# A minibinder on the strands and loops of a TNase-like domain

The surface covered by the binder consisted of short strands and neighboring loops on a TNase-like domain-containing protein from Alphaproteobacteria. It offered a mixture of hydrophobic, polar and positively charged side chains to a helical minibinder of 90 residues. Every structure and every effect on binding described here was computed, not measured.

Target sequence: MEGIPRIVDADTFVISLKTIRLHGVDAPEGDQLCRDRSSRSYRCGDMATRWLTEWIGDQPVRCEQRDMDRYGRVIGQCFVGEEDMNAALVYSGQAVAYRQYSGEYIAAENAARRARRGIWEGSFDMPWDWRRR

Starting binder: MRELTPKERLEENVRKAGVDEEELRRDIKEFLESKGLEDIDYSFLESLSIAEAIEEAYVKLASLPDPRPKKEFLEYLKKKYPATKEYVEQ

Predicted structure:
């Protein structure tokens, strides 16, 4: 499917009245706080959402369905042109690889961590740990 | 001459069917309120086209923890406003 997305958060958005969740990645929650290089607190979920919004710009997004969850949400690998959005989020440090579901983005995560990109600049709870709080 | 976009086709279908747009916008507001969105800014219902207002309402429902309301919204629209069927089923 393809269209101009309406962003819900950094790993979820709407195209043509369908909710898409990105396959194999997990972004910080909307209320999640991280710490930057100077140990200052910041809203890393909002930052990831803004990063994705700017990365897409006004371009259409094309999604390839990898699965569907029990609520009818599309689990997708998404692209702007030929650029893989799922990989770009992880490579930029705006999401982590969701290893429980896929190993595809582990290398991108390792690169982001070594370069201290995004949330790897400081410290943070994994999104699944934040959700359990 | 040129093919209409899905949003343009919806607006034409709504107009041709004689849909009361003020009533449709009010119904959208009431649906959102019934799902617990009572304190949000509803100015979009007046400032956006009908097609864009439906999309915005859907996005607001998609932000809820409960995944059911956004699907229920689309079924509600199809049932009460048949002119919306093509748009919501795309």
């Amino acid at each position: 499917m393809e269209g101009i997305p309406r962003i819900v958060d950094a790993d979820t958005f709407v195209i043509s009245l369908k909710t898409i969740r990105l396959h194999g990645v997990d972004a910080p929650e909307g209320d999640q706080l991280c710490r930057d290089r100077s140990s200052r607190s910041y809203r890393c979920g909002d930052m990831a959402t803004r990063w994705l919004t700017e990365w897409i710009g006004d371009q259409p997004v094309r999604c390839e369905q990898r699965d569907m969850d029990r609520y009818g949400r599309v689990i997708g690998q998404c692209f702007v042109g030929e650029e893989d959005m799922n990989a770009a989020l992880v490579y930029s440090g705006q999401a982590v690889a969701y290893r429980q579901y896929s190993g595809e983005y582990i290398a991108a995560e390792n690169a982001a961590r070594r370069a201290r990109r995004g949330i790897w600049e400081g410290s943070f709870d994994m999104p699944w740990d934040w959700r359990r709080r | 001459m040129r093919e209409l976009t899905p949003k343009e086709r919806l607006e034409e279908n709504v107009r041709k069917a004689g849909v009361d747009e003020e009533e449709l916008r009010r119904d959208i507001k009431e649906f959102l309120e019934s799902k617990g969105l009572e304190d949000i800014d509803y100015s979009f219902l007046e400032s956006l086209s009908i097609a864009e207002a439906i999309e915005e309402a859907y996005v607001k429902l998609a932000s809820l923890p409960d995944p059911r309301p956004k699907k229920e919204f689309l079924e509600y629209l199809k049932k009460k406003y048949p002119a919306t069927k093509e748009y919501v089923e795309q």

Binder helix 4 lay against target R6, V14, L17 and T19. Helix 5 reached target L17, T19 and Y71, helix 6 also met L17, and the binder's C-terminus touched S16 and K18. Each trial mutated the binder and was compared with the incumbent, the best design up to that point.

## The C-terminal helices and the target's loops

Trial 1 made the mutation Y87W in helix 6, where the tyrosine packed against target L17. The variant was predicted to bind far worse, and it could not be placed reliably on the target. Tryptophan is also aromatic, but its larger double ring may not have fitted the space available.

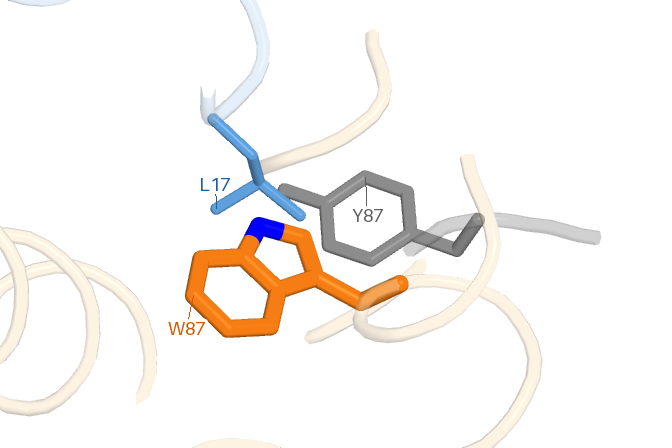
Y87W beside target L17, with the old side chain in gray, the new one in orange and target residues in blue. Here and below, any dashes link polar atoms that lie close in one sampled model; a bond that most other predictions lack is treated as absent in the text.

Trial 2 combined L74H and Y87I, replacing residues that both rested on target L17. The calculation strongly disfavored the pair and gave no dependable binding geometry. Histidine brought polar atoms to a hydrophobic contact and isoleucine removed a ring, so either could have been responsible.

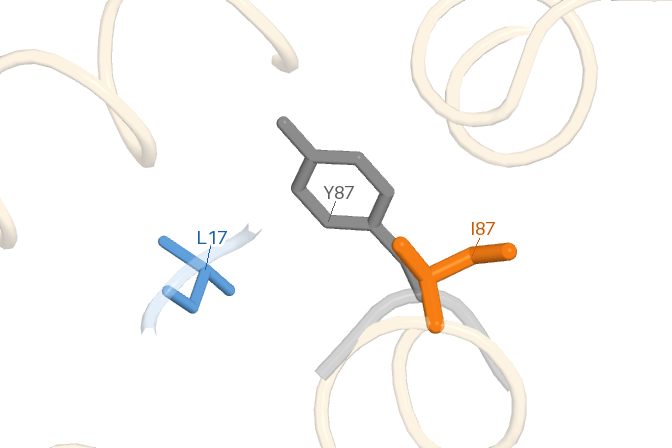
Y87I and target L17, with the variant overlaid on the earlier design's pose.

In trial 3, P67L and L74Y altered helix 5, where the proline lay against target Y71 and the leucine against target L17. This design ranked far lower, with its position on the target left uncertain. Both new side chains were bigger and may have crowded the interface, while losing proline could also have loosened the local backbone.

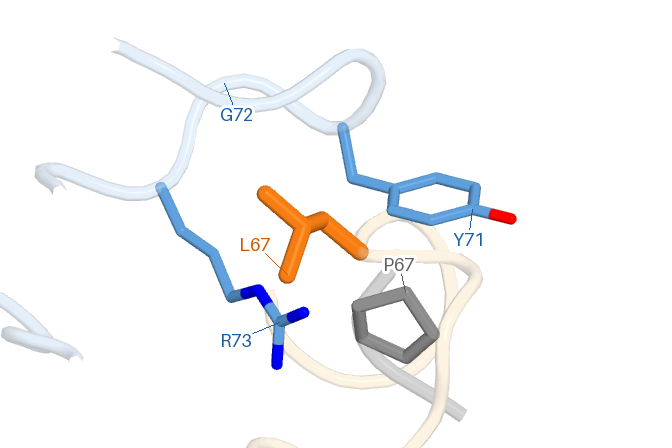
P67L near target Y71, G72 and R73.

Trial 4 tested Q90H at the C-terminus. The glutamine packed against target S16, and its backbone formed a hydrogen bond with target K18. Predicted binding was essentially unchanged, and the incumbent stayed. The histidine only grazed S16 and K18, which suggested that the terminal contacts contributed little.

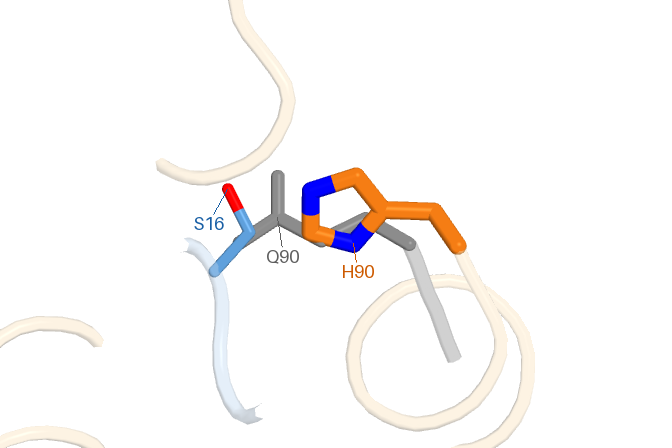
Q90H next to target S16.

Trial 5 paired Y87L with Q90E, changing the binder's contacts with target L17 and with target S16 and K18, respectively. Together they were predicted to impair binding, and no trustworthy arrangement of the complex emerged. The loss of the aromatic ring could not be separated here from the added negative charge.

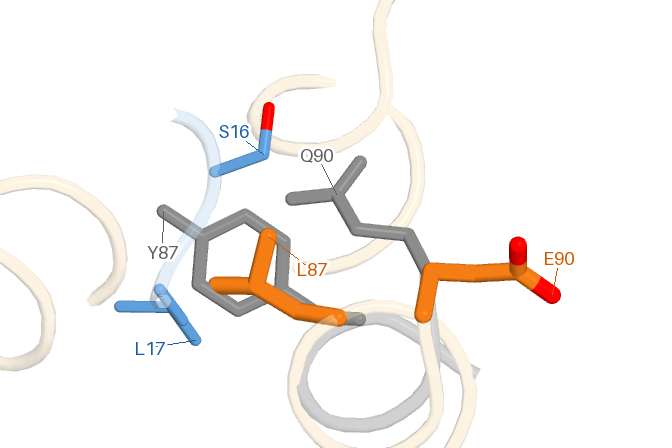
Q90E and Y87L with target S16 and L17, superimposed on the earlier design's pose.

## The periphery and the face of helix 4

Trial 6 introduced E38K in a loop and K71Q in helix 5. Neither original residue had a persistent contact with the target. The variant ranked higher and became the incumbent. K38 made no lasting contact either, binder Q71 just brushed target Y71, and binder L74 lost its packing against target L17. These contacts did not explain the gain, although removing a positive charge near the arginine-bearing surface may have contributed.

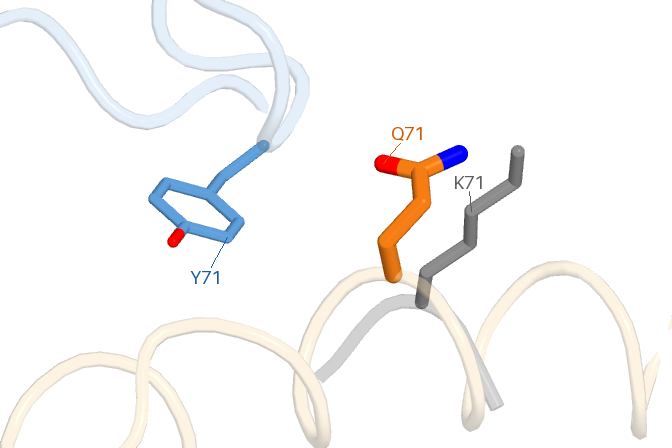
Binder mutation K71Q beside target Y71.

Trial 7 made I54V and Y58L in helix 4. In the incumbent, I54 touched target L17, while Y58 packed against target V14 and L17 and hydrogen-bonded to T19 and to the backbone of L17 and T19. The pair was expected to hurt binding severely, and the model settled on no reliable complex. Leucine has neither tyrosine's ring nor its hydroxyl, a plausible cause, though the shorter valine may have added to the loss.

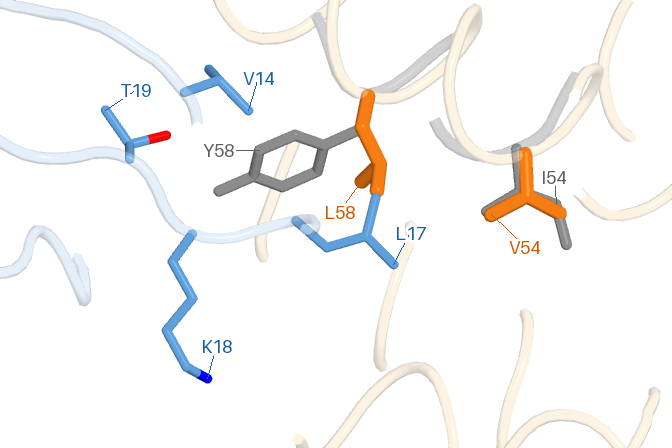
Y58L and I54V with target V14, L17, K18 and T19, laid over the earlier design's pose.

Trial 8 changed two glutamates that made no consistent contact with the target, through E21L in helix 2 and E89D in helix 6. The calculation favored this design, so both mutations joined E38K and K71Q in the incumbent. Neither new residue engaged the target, but binder Q90 regained packing against target S16. Any benefit was probably indirect, and it could not be assigned to either mutation.

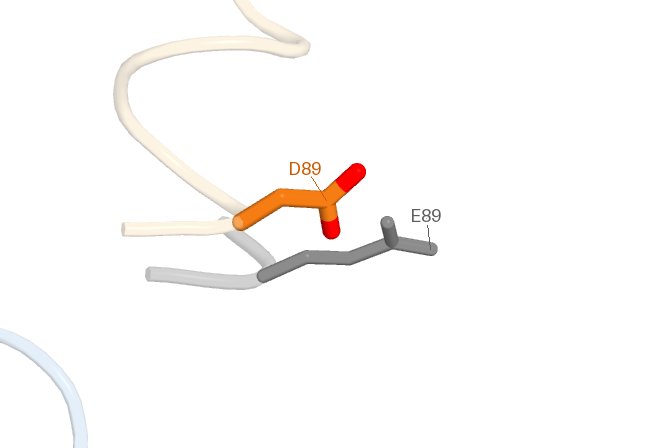
E89D, with no target residue near enough to be drawn.

## Side chains around target L17

Trial 9 tested Y87L alone, again replacing the tyrosine that lay against target L17. The variant was predicted to bind worse, even though the leucine still packed on L17. Hydrophobic contact by itself therefore seemed insufficient. With tryptophan also disfavored, the position appeared to suit the particular size and shape of tyrosine.

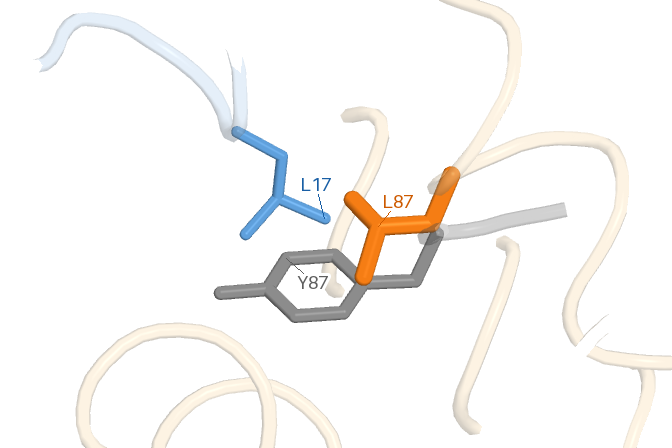
Y87L against target L17.

Trial 10 combined E55K and L74K. At this stage both original side chains packed against target L17. The design ranked far below the incumbent, and its placement was too uncertain for contacts to be read. Charged lysines around an exposed leucine would be costly to bury, and K55 might also have repelled nearby target R6.

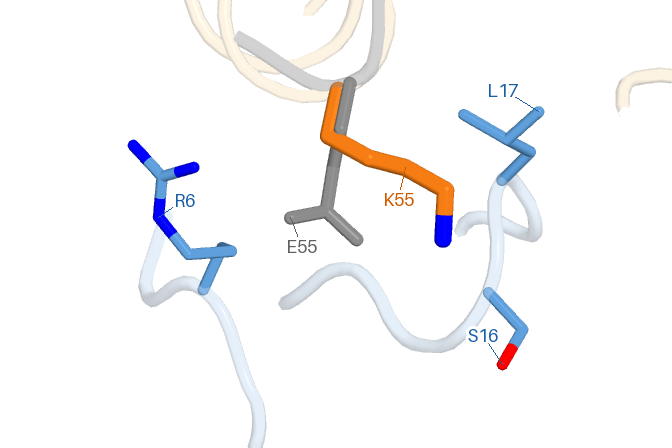
E55K with target R6, S16 and L17, overlaid on the earlier design's pose.

In trial 11, the single mutation L74A shortened the helix 5 leucine that touched target L17. It was predicted to impair binding. Alanine no longer held that contact, and binder Y58 lost its packing on target V14 and its hydrogen bonds to the backbone of L17 and T19. New contacts, from binder R68 to target Y71 and from binder K70 to the L17 backbone, did not compensate. L74 may thus have helped to seat Y58 as well as covering L17.

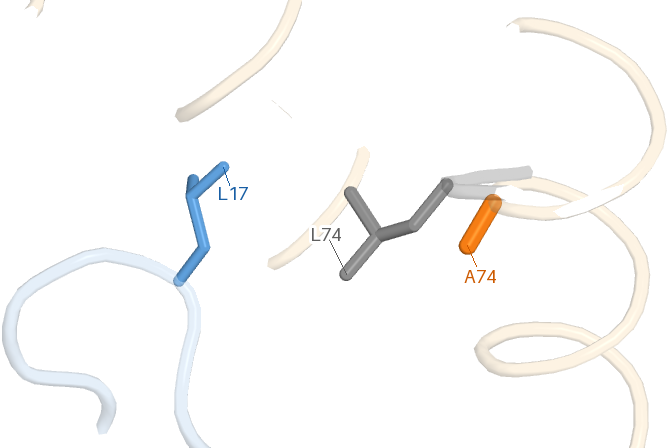
L74A beside target L17.

## The target's arginines and their surroundings

Trial 12 made K70A in helix 5. The lysine packed against target T19, but its positive charge sat close to that of target R73. This variant was predicted to bind better and took over as the incumbent. The alanine had no stable contact of its own, yet binder P67 now packed against target R73 and binder R68 against target Y71, while binder Q90 let go of target S16. Removing the repulsion probably allowed helix 5 to settle against the target, outweighing the contacts given up.

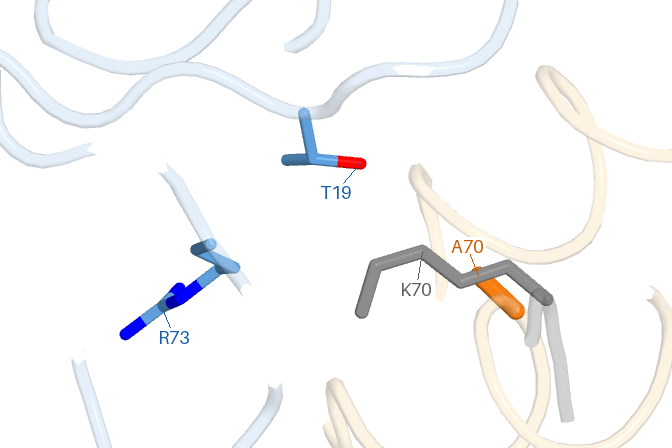
K70A near target T19 and R73.

Trial 13 combined S63T with Y87I. The serine made only glancing contact with target V8, and the tyrosine packed against target L17. The calculation disfavored the pair. Threonine touched V8 just as lightly, whereas isoleucine failed to maintain contact with L17. That pointed toward position 87, in keeping with its other substitutions, although a cost from S63T was not excluded.

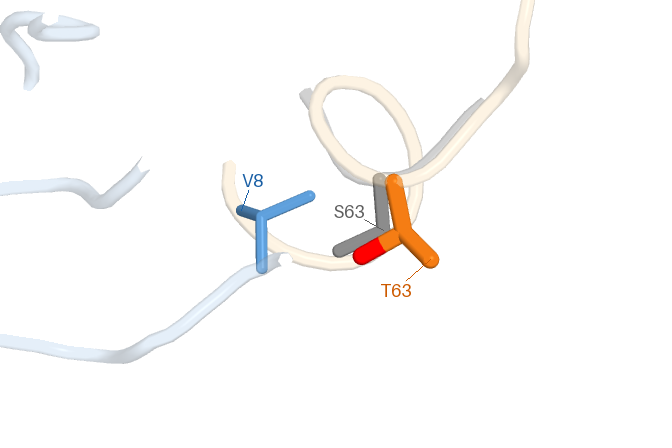
S63T next to target V8.

Trial 14 introduced E56Q and K60R in helix 4. E56 formed a salt bridge with target R6, while K60 had no regular partner on the target. The mutations were expected to hurt binding greatly. Q56 scarcely reached R6, and R60 remained unengaged. Binder E55 picked up a salt bridge to R6 and binder I54 packed against target L17, without rescuing the design. The likeliest cause was the loss of charge at position 56, though that change was not tested alone.

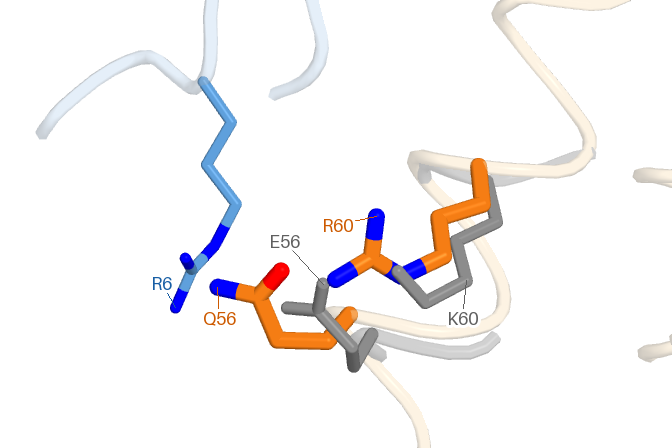
E56Q and K60R with target R6.

Trial 15 paired Y58K with S63E. The tyrosine lay across target V14, L17 and K18 and kept its hydrogen bonds to L17 and T19, while the serine skimmed target V8. The variant ranked far lower, and no credible binding mode was found. Like leucine before it, lysine could not supply a ring and a hydroxyl together. Glutamate beside the hydrophobic V8 may have been a further burden.

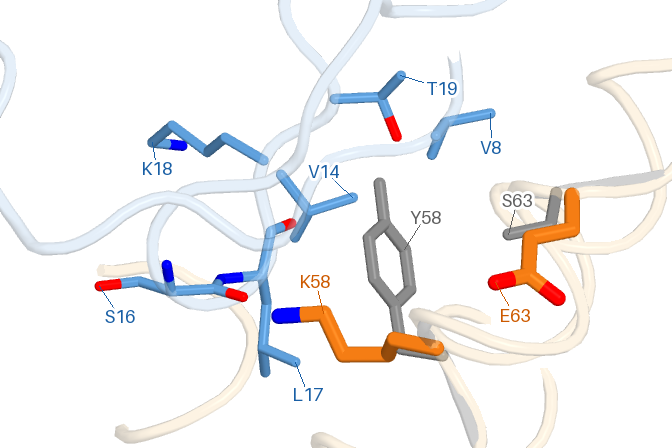
Y58K and S63E with target V8, V14, S16, L17, K18 and T19, superimposed on the earlier design's pose.

Trial 16 made Q71M and D89E. Binder Q71 lightly touched target Y71, and D89 had no sustained contact with the target. The design ranked about level with the incumbent, which was retained. Methionine only brushed target Y71 and G72, and the restored glutamate stayed out of the interface. Both positions seemed too peripheral for these substitutions to matter much.

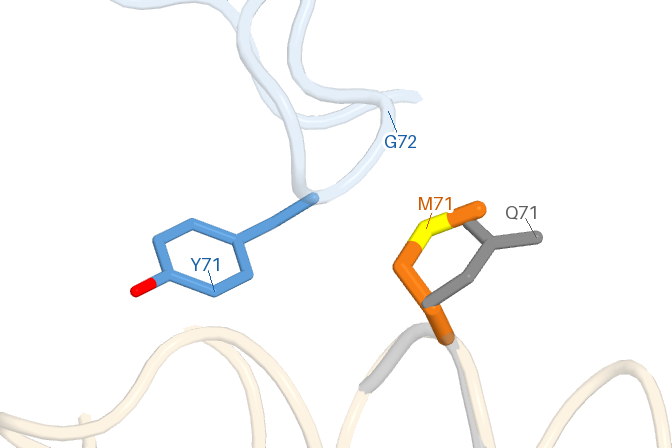
Binder mutation Q71M near target Y71 and G72.

Trial 17 combined E55W and P67W. E55 packed against target L17, and P67 against target Y71 and R73. This pair was predicted to bind far worse and yielded no well-defined complex. Large indole rings may have overfilled sites already occupied by smaller side chains, though their separate effects were unknown.

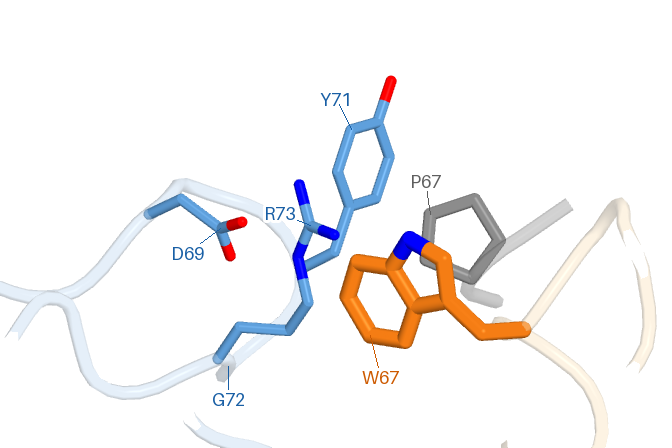
P67W with target D69, Y71, G72 and R73.

## The interface as a whole

The best design was the one from trial 12, carrying E21L, E38K, K70A, K71Q and E89D. It ranked far higher than the starting binder, and its interface was modelled with confidence.

Final binder: MRELTPKERLEENVRKAGVDLEELRRDIKEFLESKGLKDIDYSFLESLSIAEAIEEAYVKLASLPDPRPAQEFLEYLKKKYPATKEYVDQ

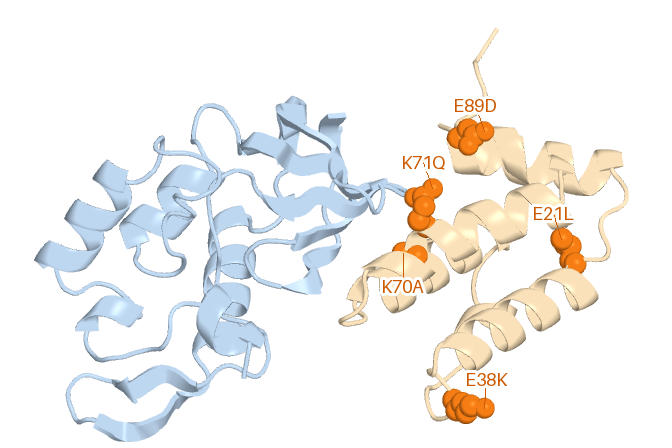
The whole final complex, with the target in pale blue, the binder in pale orange and side chains that differ from the start as orange spheres.

The predictions favored keeping target L17 enclosed by binder E55, Y58, L74 and Y87. Single mutations supported tyrosine at position 87 and a leucine-sized hydrophobic group at 74. Paired mutations suggested that position 58 needed tyrosine, whose ring covered target V14, L17 and K18 while it hydrogen-bonded to T19 and the nearby backbone. Beside it, the small hydrophobic V59 packed against target R6 and V14.

Around the target's arginines, the calculation favored the acidic E56 opposite R6 and a small, neutral residue at binder position 70 near R73, with binder P67 and R68 resting on target Y71. Binder positions 71, 89 and 90 appeared more tolerant. The changes to avoid, on these predictions, were positive charge beside the target's arginines, lysines or shortened side chains around L17, and extra bulk at binder positions 55, 67, 74 and 87.